Designing a minibinder for bacterial ATP synthase epsilon chain

Target sequence: MTDAIELEIITSREVVLRTEIKDLYIPAFLGEAGVLSHHLPYLSLLNAGEISYLKPDGTRLFLFSGEGFLEVRDNRIALIIDTFEHGEDLREEDLQKQMQETEKRIKSSFQGAITPSELQVELLRQRELRLKLAICKKIKGK

Starting minibinder: MKDLDPEVMEEAAEMLREYVEEMGIDYEDEKGDDLEEVLDEAKSDPEKLLKLMKQVNALIRQQ

Here is the predicted structure of the unmutated complex.
């Protein structure tokens, strides 16, 4: 009981997840970092990437997070991010199809088929898809 | 809707300001406002702070 940490995930000023966890691993600006129970007060900025946490029952869950920040205080974690997706909801086949479509649109930019601003959107999407696919591989490797 | 502690928002904004300075980024938004002005607005709006973080990361990746 005293080893559990309360995690809240907040997007668009709404709490979208509230759960108990044993640990949390985050993509901090300076590199991957872990938060354990009874951590000292701590504030961190987050890159987009993989977040994982351990539930009290021993299950490790993964999710994709956009940029954000977190605060650790009083054995509670508030995670403030722009988007997130549960790793379980990621579909590798769908992500691979989206990646192929994105790569086609990027390739077509050499022929003027998309604007420079559209290219920037596609490059950002390609990066996001790459991160999500990496999460899928971790879940399957189990 | 859950509101964040204003002190937490101020600390997060200050961390981002220090990060921008440490990385040597010359930040200016689309209106020409400098970082200080944009951070003042972001202190009270988590969505603005998150947007600023994305912009800063994009600038770092261009280096």
């Amino acid at each position: 009981m005293t080893d559990a940490i309360e995690l809240e995930i907040i997007t668009s000023r709404e709490v979208v997840l509230r759960t108990e966890i044993k640990d949390l691993y985050i993509p901090a600006f300076l590199g991957e970092a872990g938060v354990l129970s009874h951590h000292l007060p701590y504030l961190s900025l987050l890159n987009a990437g993989e977040i994982s946490y351990l539930k009290p029952d021993g299950t490790r869950l993964f999710l994709f997070s956009g940029e954000g920040f977190l605060e650790v205080r009083d054995n509670r974690i508030a995670l403030i991010i722009d988007t997130f997706e549960h790793g379980e909801d990621l579909r590798e086949e769908d992500l691979q199809k989206q990646m192929q479509e994105t790569e086609k649109r990027i390739k077509s930019s050499f022929q003027g088929a998309i604007t420079p601003s559209e290219l920037q959107v596609e490059l950002l999407r390609q990066r996001e898809l790459r991160l999500k696919l990496a999460i899928c591989k971790k879940i399957k490797g189990k | 809707m859950k509101d964040l502690d204003p002190e937490v928002m101020e600390e997060a904004a200050e961390m981002l300001r220090e990060y921008v300075e440490e990385m040597g980024i010359d930040y200016e938004d689309e209106k020409g406002d400098d970082l200080e002005e944009v951070l003042d607005e972001a202190k009270s709006d988590p969505e603005k702070l998150l947007k600023l973080m994305k912009q800063v990361n994009a600038l770092i990746r261009q280096q």

All structures and binding effects here are model predictions, and experiments could show something different.

What happens when the starting binder receives D5V/A12I/Y19W? Predicted affinity is lower. Originally, binder A12 and Y19 rest on target F69 and F29, while D5 grazes target R73. The model cannot place the mutant reliably, so its contacts are unknown. Larger side chains at 12 and 19 may crowd the aromatic rings, but no single substitution can be blamed.

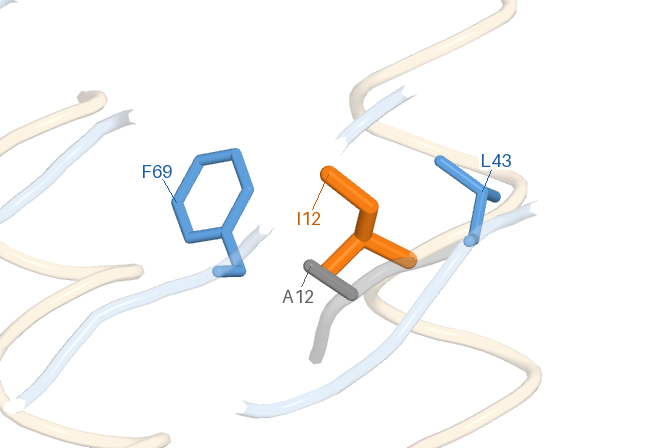
A12I near target L43 and F69, with the old side chain gray, the new one orange and target residues blue. The close-ups each come from a single predicted structure, whose polar contacts are dashed; a bond that most other predictions lack is treated as absent in the text.

How does K2S/M9V compare with the starting design? It is less likely to bind, by the model, and its position on the target is uncertain. Binder K2, in the opening loop, lies near the like-charged target R76, and M9, in helix 1, only brushes target F69. These contacts do not explain the setback.

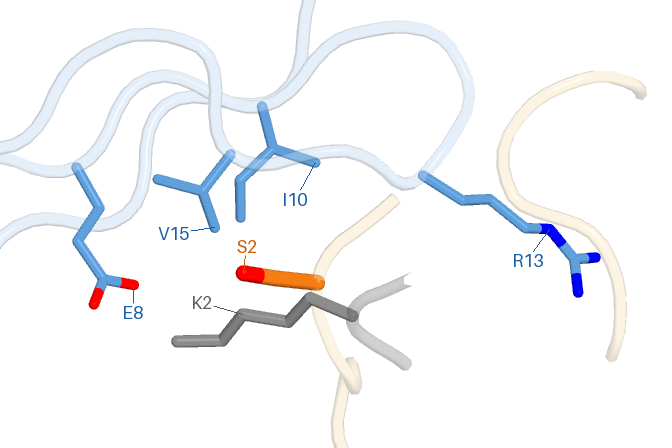
K2S laid onto the earlier pose, near target E8, I10, R13 and V15.

What does E11A/L16I/Y19L do in helix 1? It is predicted to be tolerated, and the starting design stays. Binder I16 and L19 keep their predecessors' contacts with target L45 and F29, and position 11 still only skims target L43. Binder N57 loses its hydrogen bond to target N47. Other hydrophobic side chains can apparently cover this patch in the starting design.

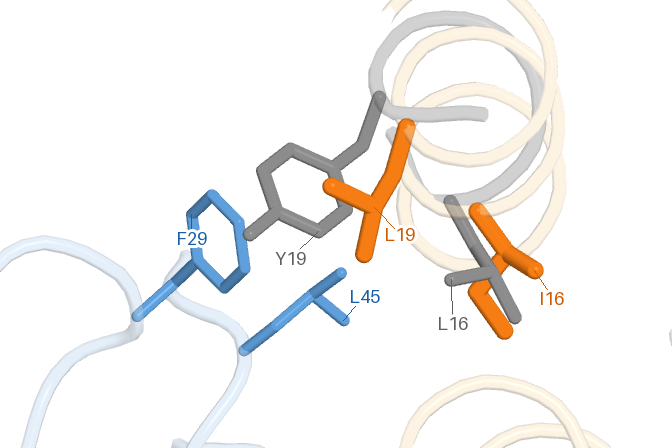
Y19L and L16I with target F29 and L45.

How does the opening loop respond to K2S/L4Y? The pair is predicted to be damaging. Binder L4 originally lies against the hydrophobic target residues F69 and I80. Without a dependable model of the mutant complex, there is no telling where the tyrosine goes or which substitution is responsible.

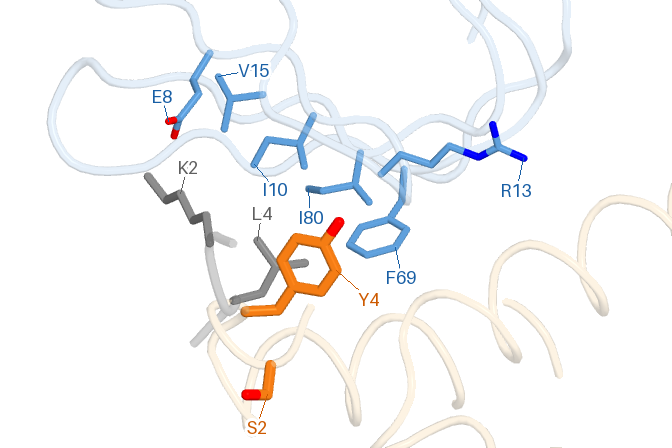
L4Y and K2S near target E8, I10, R13, V15, F69 and I80.

What is the effect of M15L/M53R? Predicted affinity is much higher, and this becomes the best design so far. In helix 1, L15 keeps methionine's contacts with target L43, S44 and L45. In helix 3, M53 touched target L45 and G68; R53 also reaches E67 and F69, and hydrogen bonds to N47 and the backbone of L46 and G68. Binder L16 moves from target L45 to F69, and Y19 picks up L45.

Arginine plausibly suits this spot because its long stem can lie on hydrophobic groups while its tip donates hydrogen bonds to backbone oxygens. Leucine may contribute too, as the two are not tested separately.

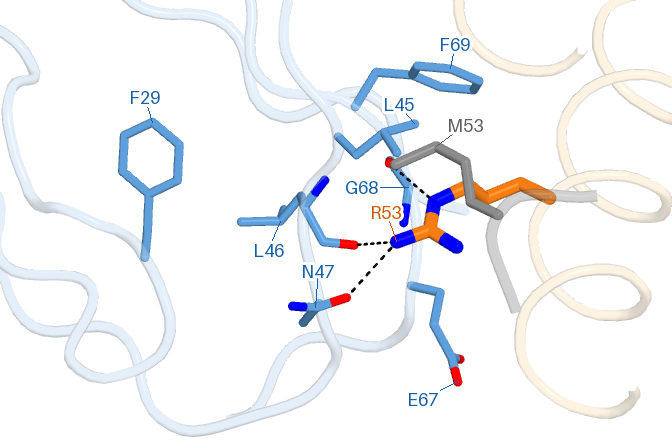
M53R among target F29, L45, L46, N47, E67, G68 and F69.

How does the updated design fare with L15Y/E47H? It is far less likely to bind, by the model. Binder Y15 still touches target L43 and L45 but loses S44, while position 47, in helix 3, only grazes target S12 before and after. Tyrosine may fit this strand less well than leucine, though the modest contact changes hardly account for so large a drop.

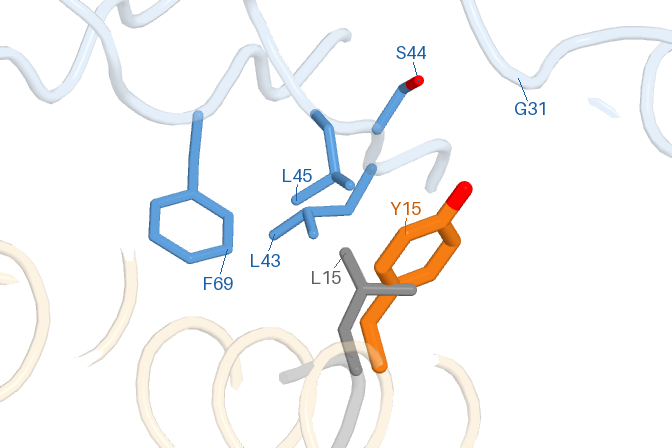
L15Y beside target G31, L43, S44, L45 and F69.

What follows from L49M/K54N/R61E in helix 3? The combination is predicted to be severely damaging, with no reliable placement on the target. Beforehand, binder L49 meets target F69, K54 lightly touches target E67 and T83, and R61 rests on target L124. Glutamate at 61 might seem suited to the nearby target R127, but any such benefit does not rescue this mutant.

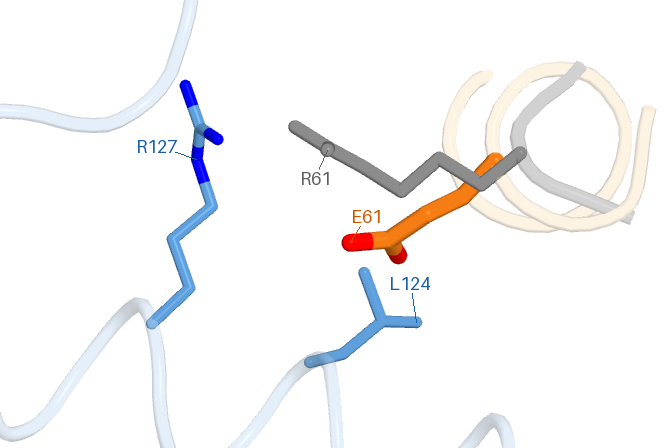
R61E laid onto the earlier pose, near target L124 and R127.

What does M1S/L4Y/E11N do to the best design so far? It is predicted to be advantageous, and all three substitutions are carried forward. Binder Y4 sits on target I10 and V15, where leucine touched I10 and I80. N11 settles against target L43, which glutamate only brushed, and hydrogen bonds to target E71. S1 merely grazes target E14. Binder D3 gains a backbone hydrogen bond and a salt bridge to target R18, and D5 pairs with target R73, although binder R53 loses its bond to target N47.

A neutral amide should suit the acidic E71 better than another carboxylate does, and the loop seems to find a better seat. Since L4Y also appeared in a weaker mutant, its effect may depend on the surrounding sequence.

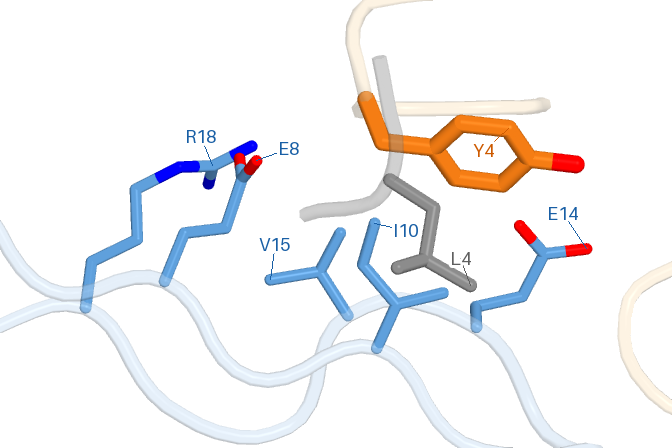
L4Y with the old binder laid onto the new pose, near target E8, I10, E14, V15 and R18.

How does L15E/L16F play out in helix 1? Predicted affinity falls, so neither is kept. Binder E15 holds only target L43, giving up S44 and L45, while F16 adds target L45 to the F69 contact. Placing a charge against a leucine-rich surface probably costs more than any benefit from the larger ring.

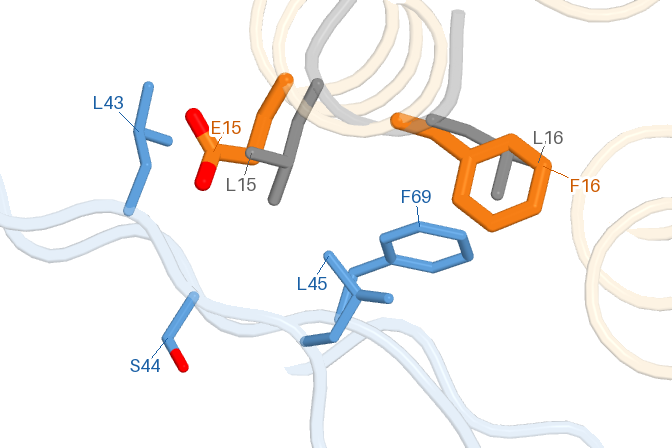
L15E and L16F against target L43, S44, L45 and F69.

What about K2N/Y19L/M23N? This mutant is less likely to bind, by the model. Binder positions 2 and 23 have no lasting target contact in either form. L19 keeps target L45 but loses F29, and binder N57 loses a hydrogen bond to target E67, although R53 gains a salt bridge there. Y19L was part of a tolerated mutant when leucine still reached F29, so losing that ring contact may be what matters.

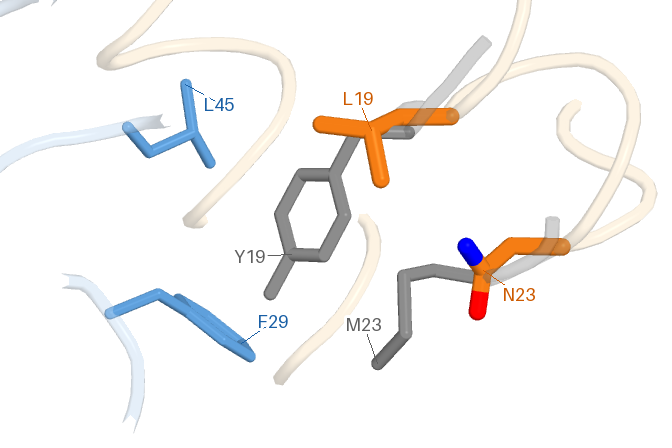
Y19L and M23N, with target F29 and L45.

What comes of the loop substitutions K2S/D45S? They are predicted to be tolerated, without displacing the best design so far. Neither binder position engages the target steadily before or after, which fits the lack of change.

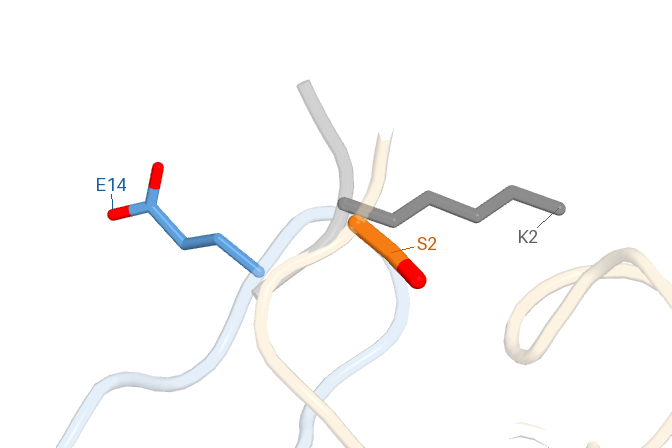
K2S near target E14.

And how does K2S/D33K compare? Predicted affinity is about the same, and the pair is not adopted. Both binder loop positions remain free of persistent target contacts, so even the charge reversal seems to matter little. Binder Y4 slips off target V15 at no evident cost.

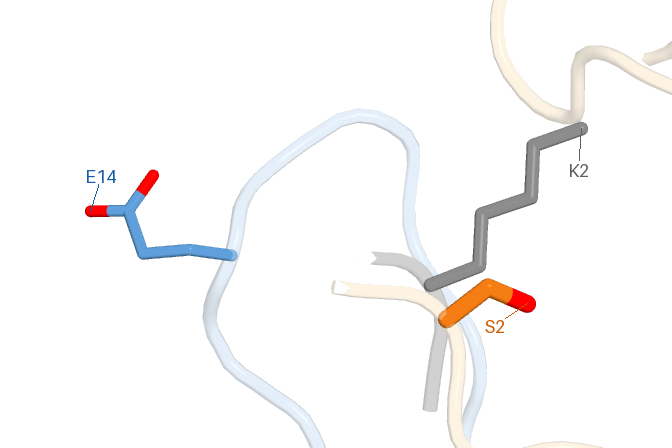
K2S shown with target E14.

What happens with A12S/N57V? The model finds binding much less likely and cannot settle on an arrangement. In helix 1, A12 offers a methyl group to target F69; in helix 3, N57 hydrogen bonds to target E67. Serine brings a hydroxyl to a hydrophobic spot, and valine's side chain cannot hydrogen bond, so either mismatch could contribute.

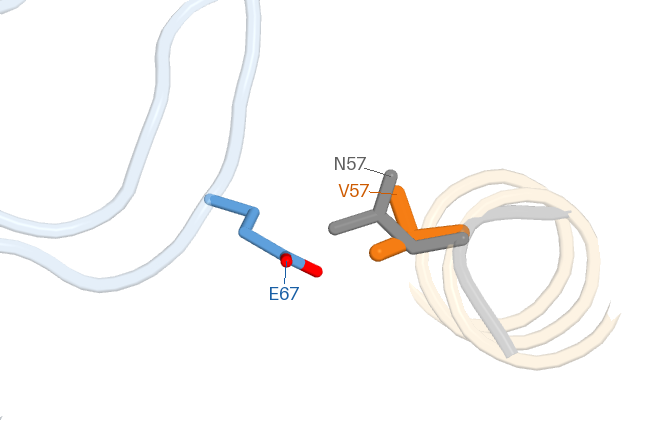
N57V laid onto the earlier pose, beside target E67.

How does the binder take K2R/L49A? Predicted affinity is lower. Binder position 2 still has no stable partner, and A49 still touches target F69, while binder D3 loses its salt bridge with target R18. Alanine probably covers the ring less fully than leucine, though the lost bridge could matter too.

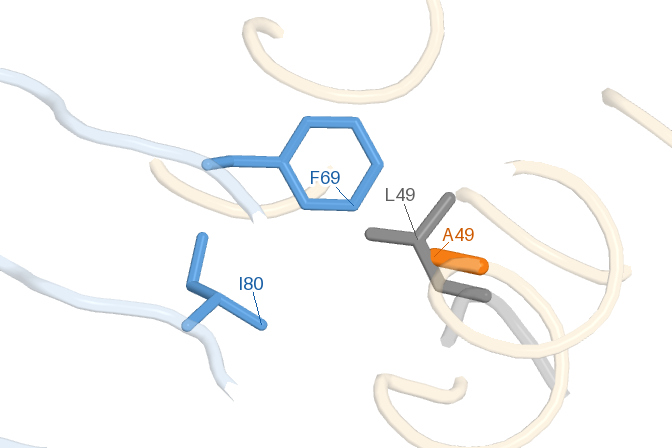
L49A beside target F69 and I80.

What is the result of D3M/P46Y/N57K? It is predicted to be highly damaging, and the modelled complex is too uncertain to read. All three binder positions had partners: D3 bonded to target R18, P46 in helix 3 lay on target I10, and N57 bonded to target E67. Methionine cannot form the salt bridge, and tyrosine may be too bulky for proline's place. Lysine could in principle pair with E67, so its role is unclear.

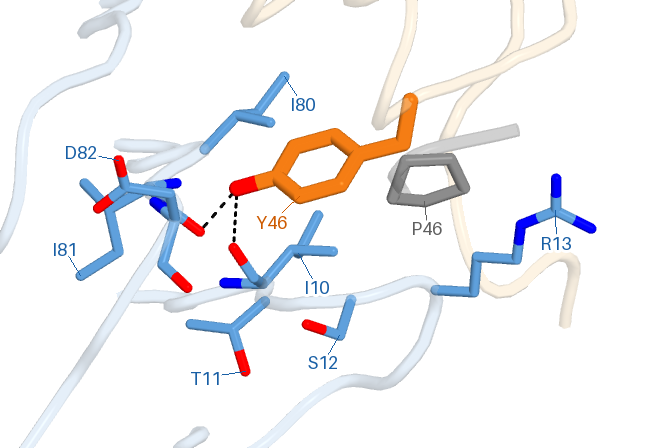
P46Y near target I10, T11, S12, R13, I80, I81 and D82.

What does Y19L/R53T do? Predicted affinity drops sharply. Binder T53 touches only target G68, losing arginine's backbone hydrogen bonds and its contacts with L45, E67 and F69. Binder L19 again loses target F29. The whole binder shifts, with D3 releasing target R18 and Y4 moving toward target T11 and I80. Threonine seems too short to replace arginine, although Y19L may share the blame.

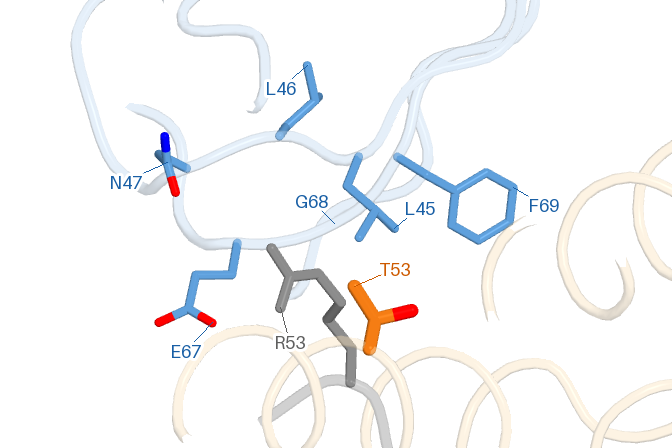
R53T among target L45, L46, N47, E67, G68 and F69.

How does V8T/M9V fare in helix 1? It is more likely to bind, by the model, and becomes the best design so far. Binder V8 lay on target A78 and I80; T8 keeps I80 and hydrogen bonds to target E71 and R73. Position 9 only brushes target I80 in either form. Elsewhere, binder D45 and P46 engage target R13.

Threonine resembles valine in shape but carries a hydroxyl, which suits a boundary between hydrophobic and charged residues. It is the likelier source of the gain, though it is not tested alone.

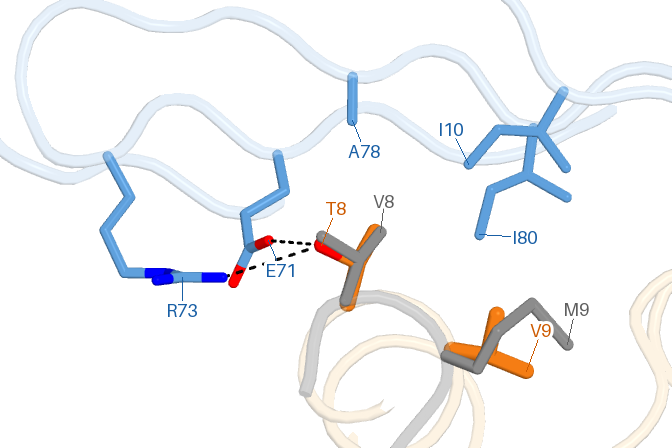
V8T and M9V near target I10, E71, R73, A78 and I80.

What changes with D33K/V38Q? The pair is predicted to be tolerated and is not carried forward. Binder position 33, in a loop, and position 38, in helix 2, stay clear of the target, consistent with the unchanged outcome.

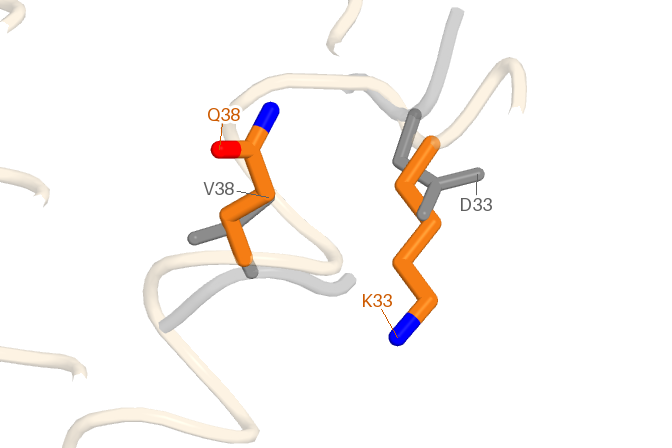
D33K and V38Q, with no target residue close enough to be drawn.

What is the effect of L50P/R61L in helix 3? Binding is far less likely, by the model, which finds no trustworthy placement. Binder L50 had nestled against target F69, I80, I81 and D82, while R61 formed a salt bridge with target E67 and touched L124. Proline would shrink that hydrophobic contact and may distort the helix, and leucine cannot preserve the bridge.

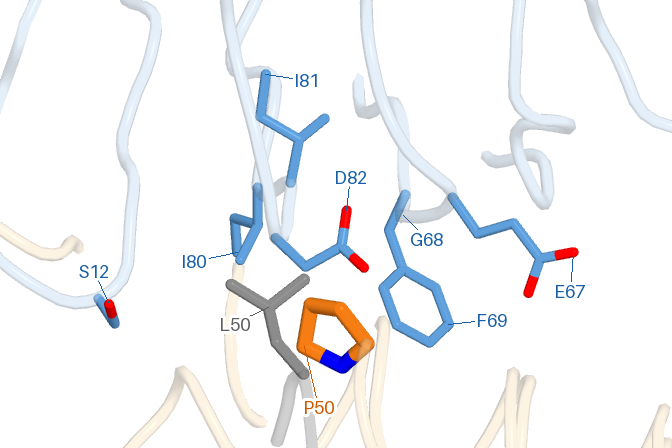
L50P near target S12, E67, G68, F69, I80, I81 and D82.

The best design overall carries M1S/L4Y/V8T/M9V/E11N/M15L/M53R. It is predicted to be far more likely to bind than the starting design, and the model is confident in its interface.

Final sequence: SKDYDPETVENAAELLREYVEEMGIDYEDEKGDDLEEVLDEAKSDPEKLLKLRKQVNALIRQQ

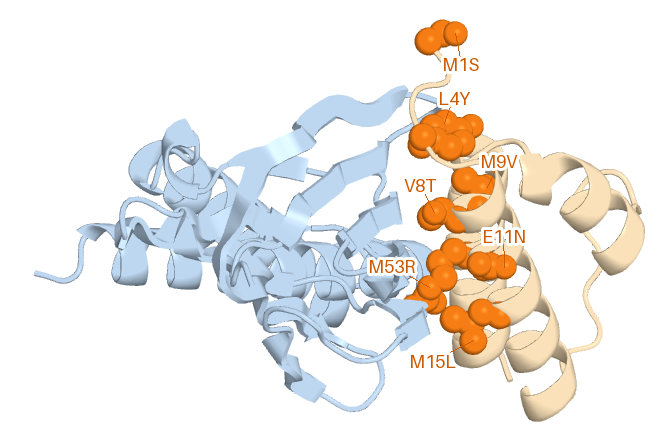
The final complex, with the target pale blue, the binder pale orange and side chains that differ from the start as orange spheres.

What does this target want from a binder? The predictions favor hydrophobic cover from helices 1 and 3 over target L43, L45, F69 and I80. That means a small alanine at binder position 12, leucines at 15, 16, 49 and 50, and a side chain at 19, such as tyrosine, that reaches target F29. Binder Y4 and P46 extend this cover to target I10.

Around that patch, the predictions favor matched polar groups. Binder R53 reaches the backbone of target L46, while T8 and N11 bond to target E71, with T8 also reaching R73. Binder N57 and R61 meet target E67, and K54 meets target D82. Acidic binder residues face the target's arginines: D3 at R18, D5 at R73, and D45 and E47 at R13, though D45 was dispensable before its bridge re-formed. Binder positions 33 and 38 appear free to vary.

The predictions disfavor mutants that put bulk or charge at binder position 15, enlarge 12 or make it polar, shorten 49 or 53, put proline at 50, or replace the partners of target E67. Because the substitutions always come in groups, each of these preferences is an inference.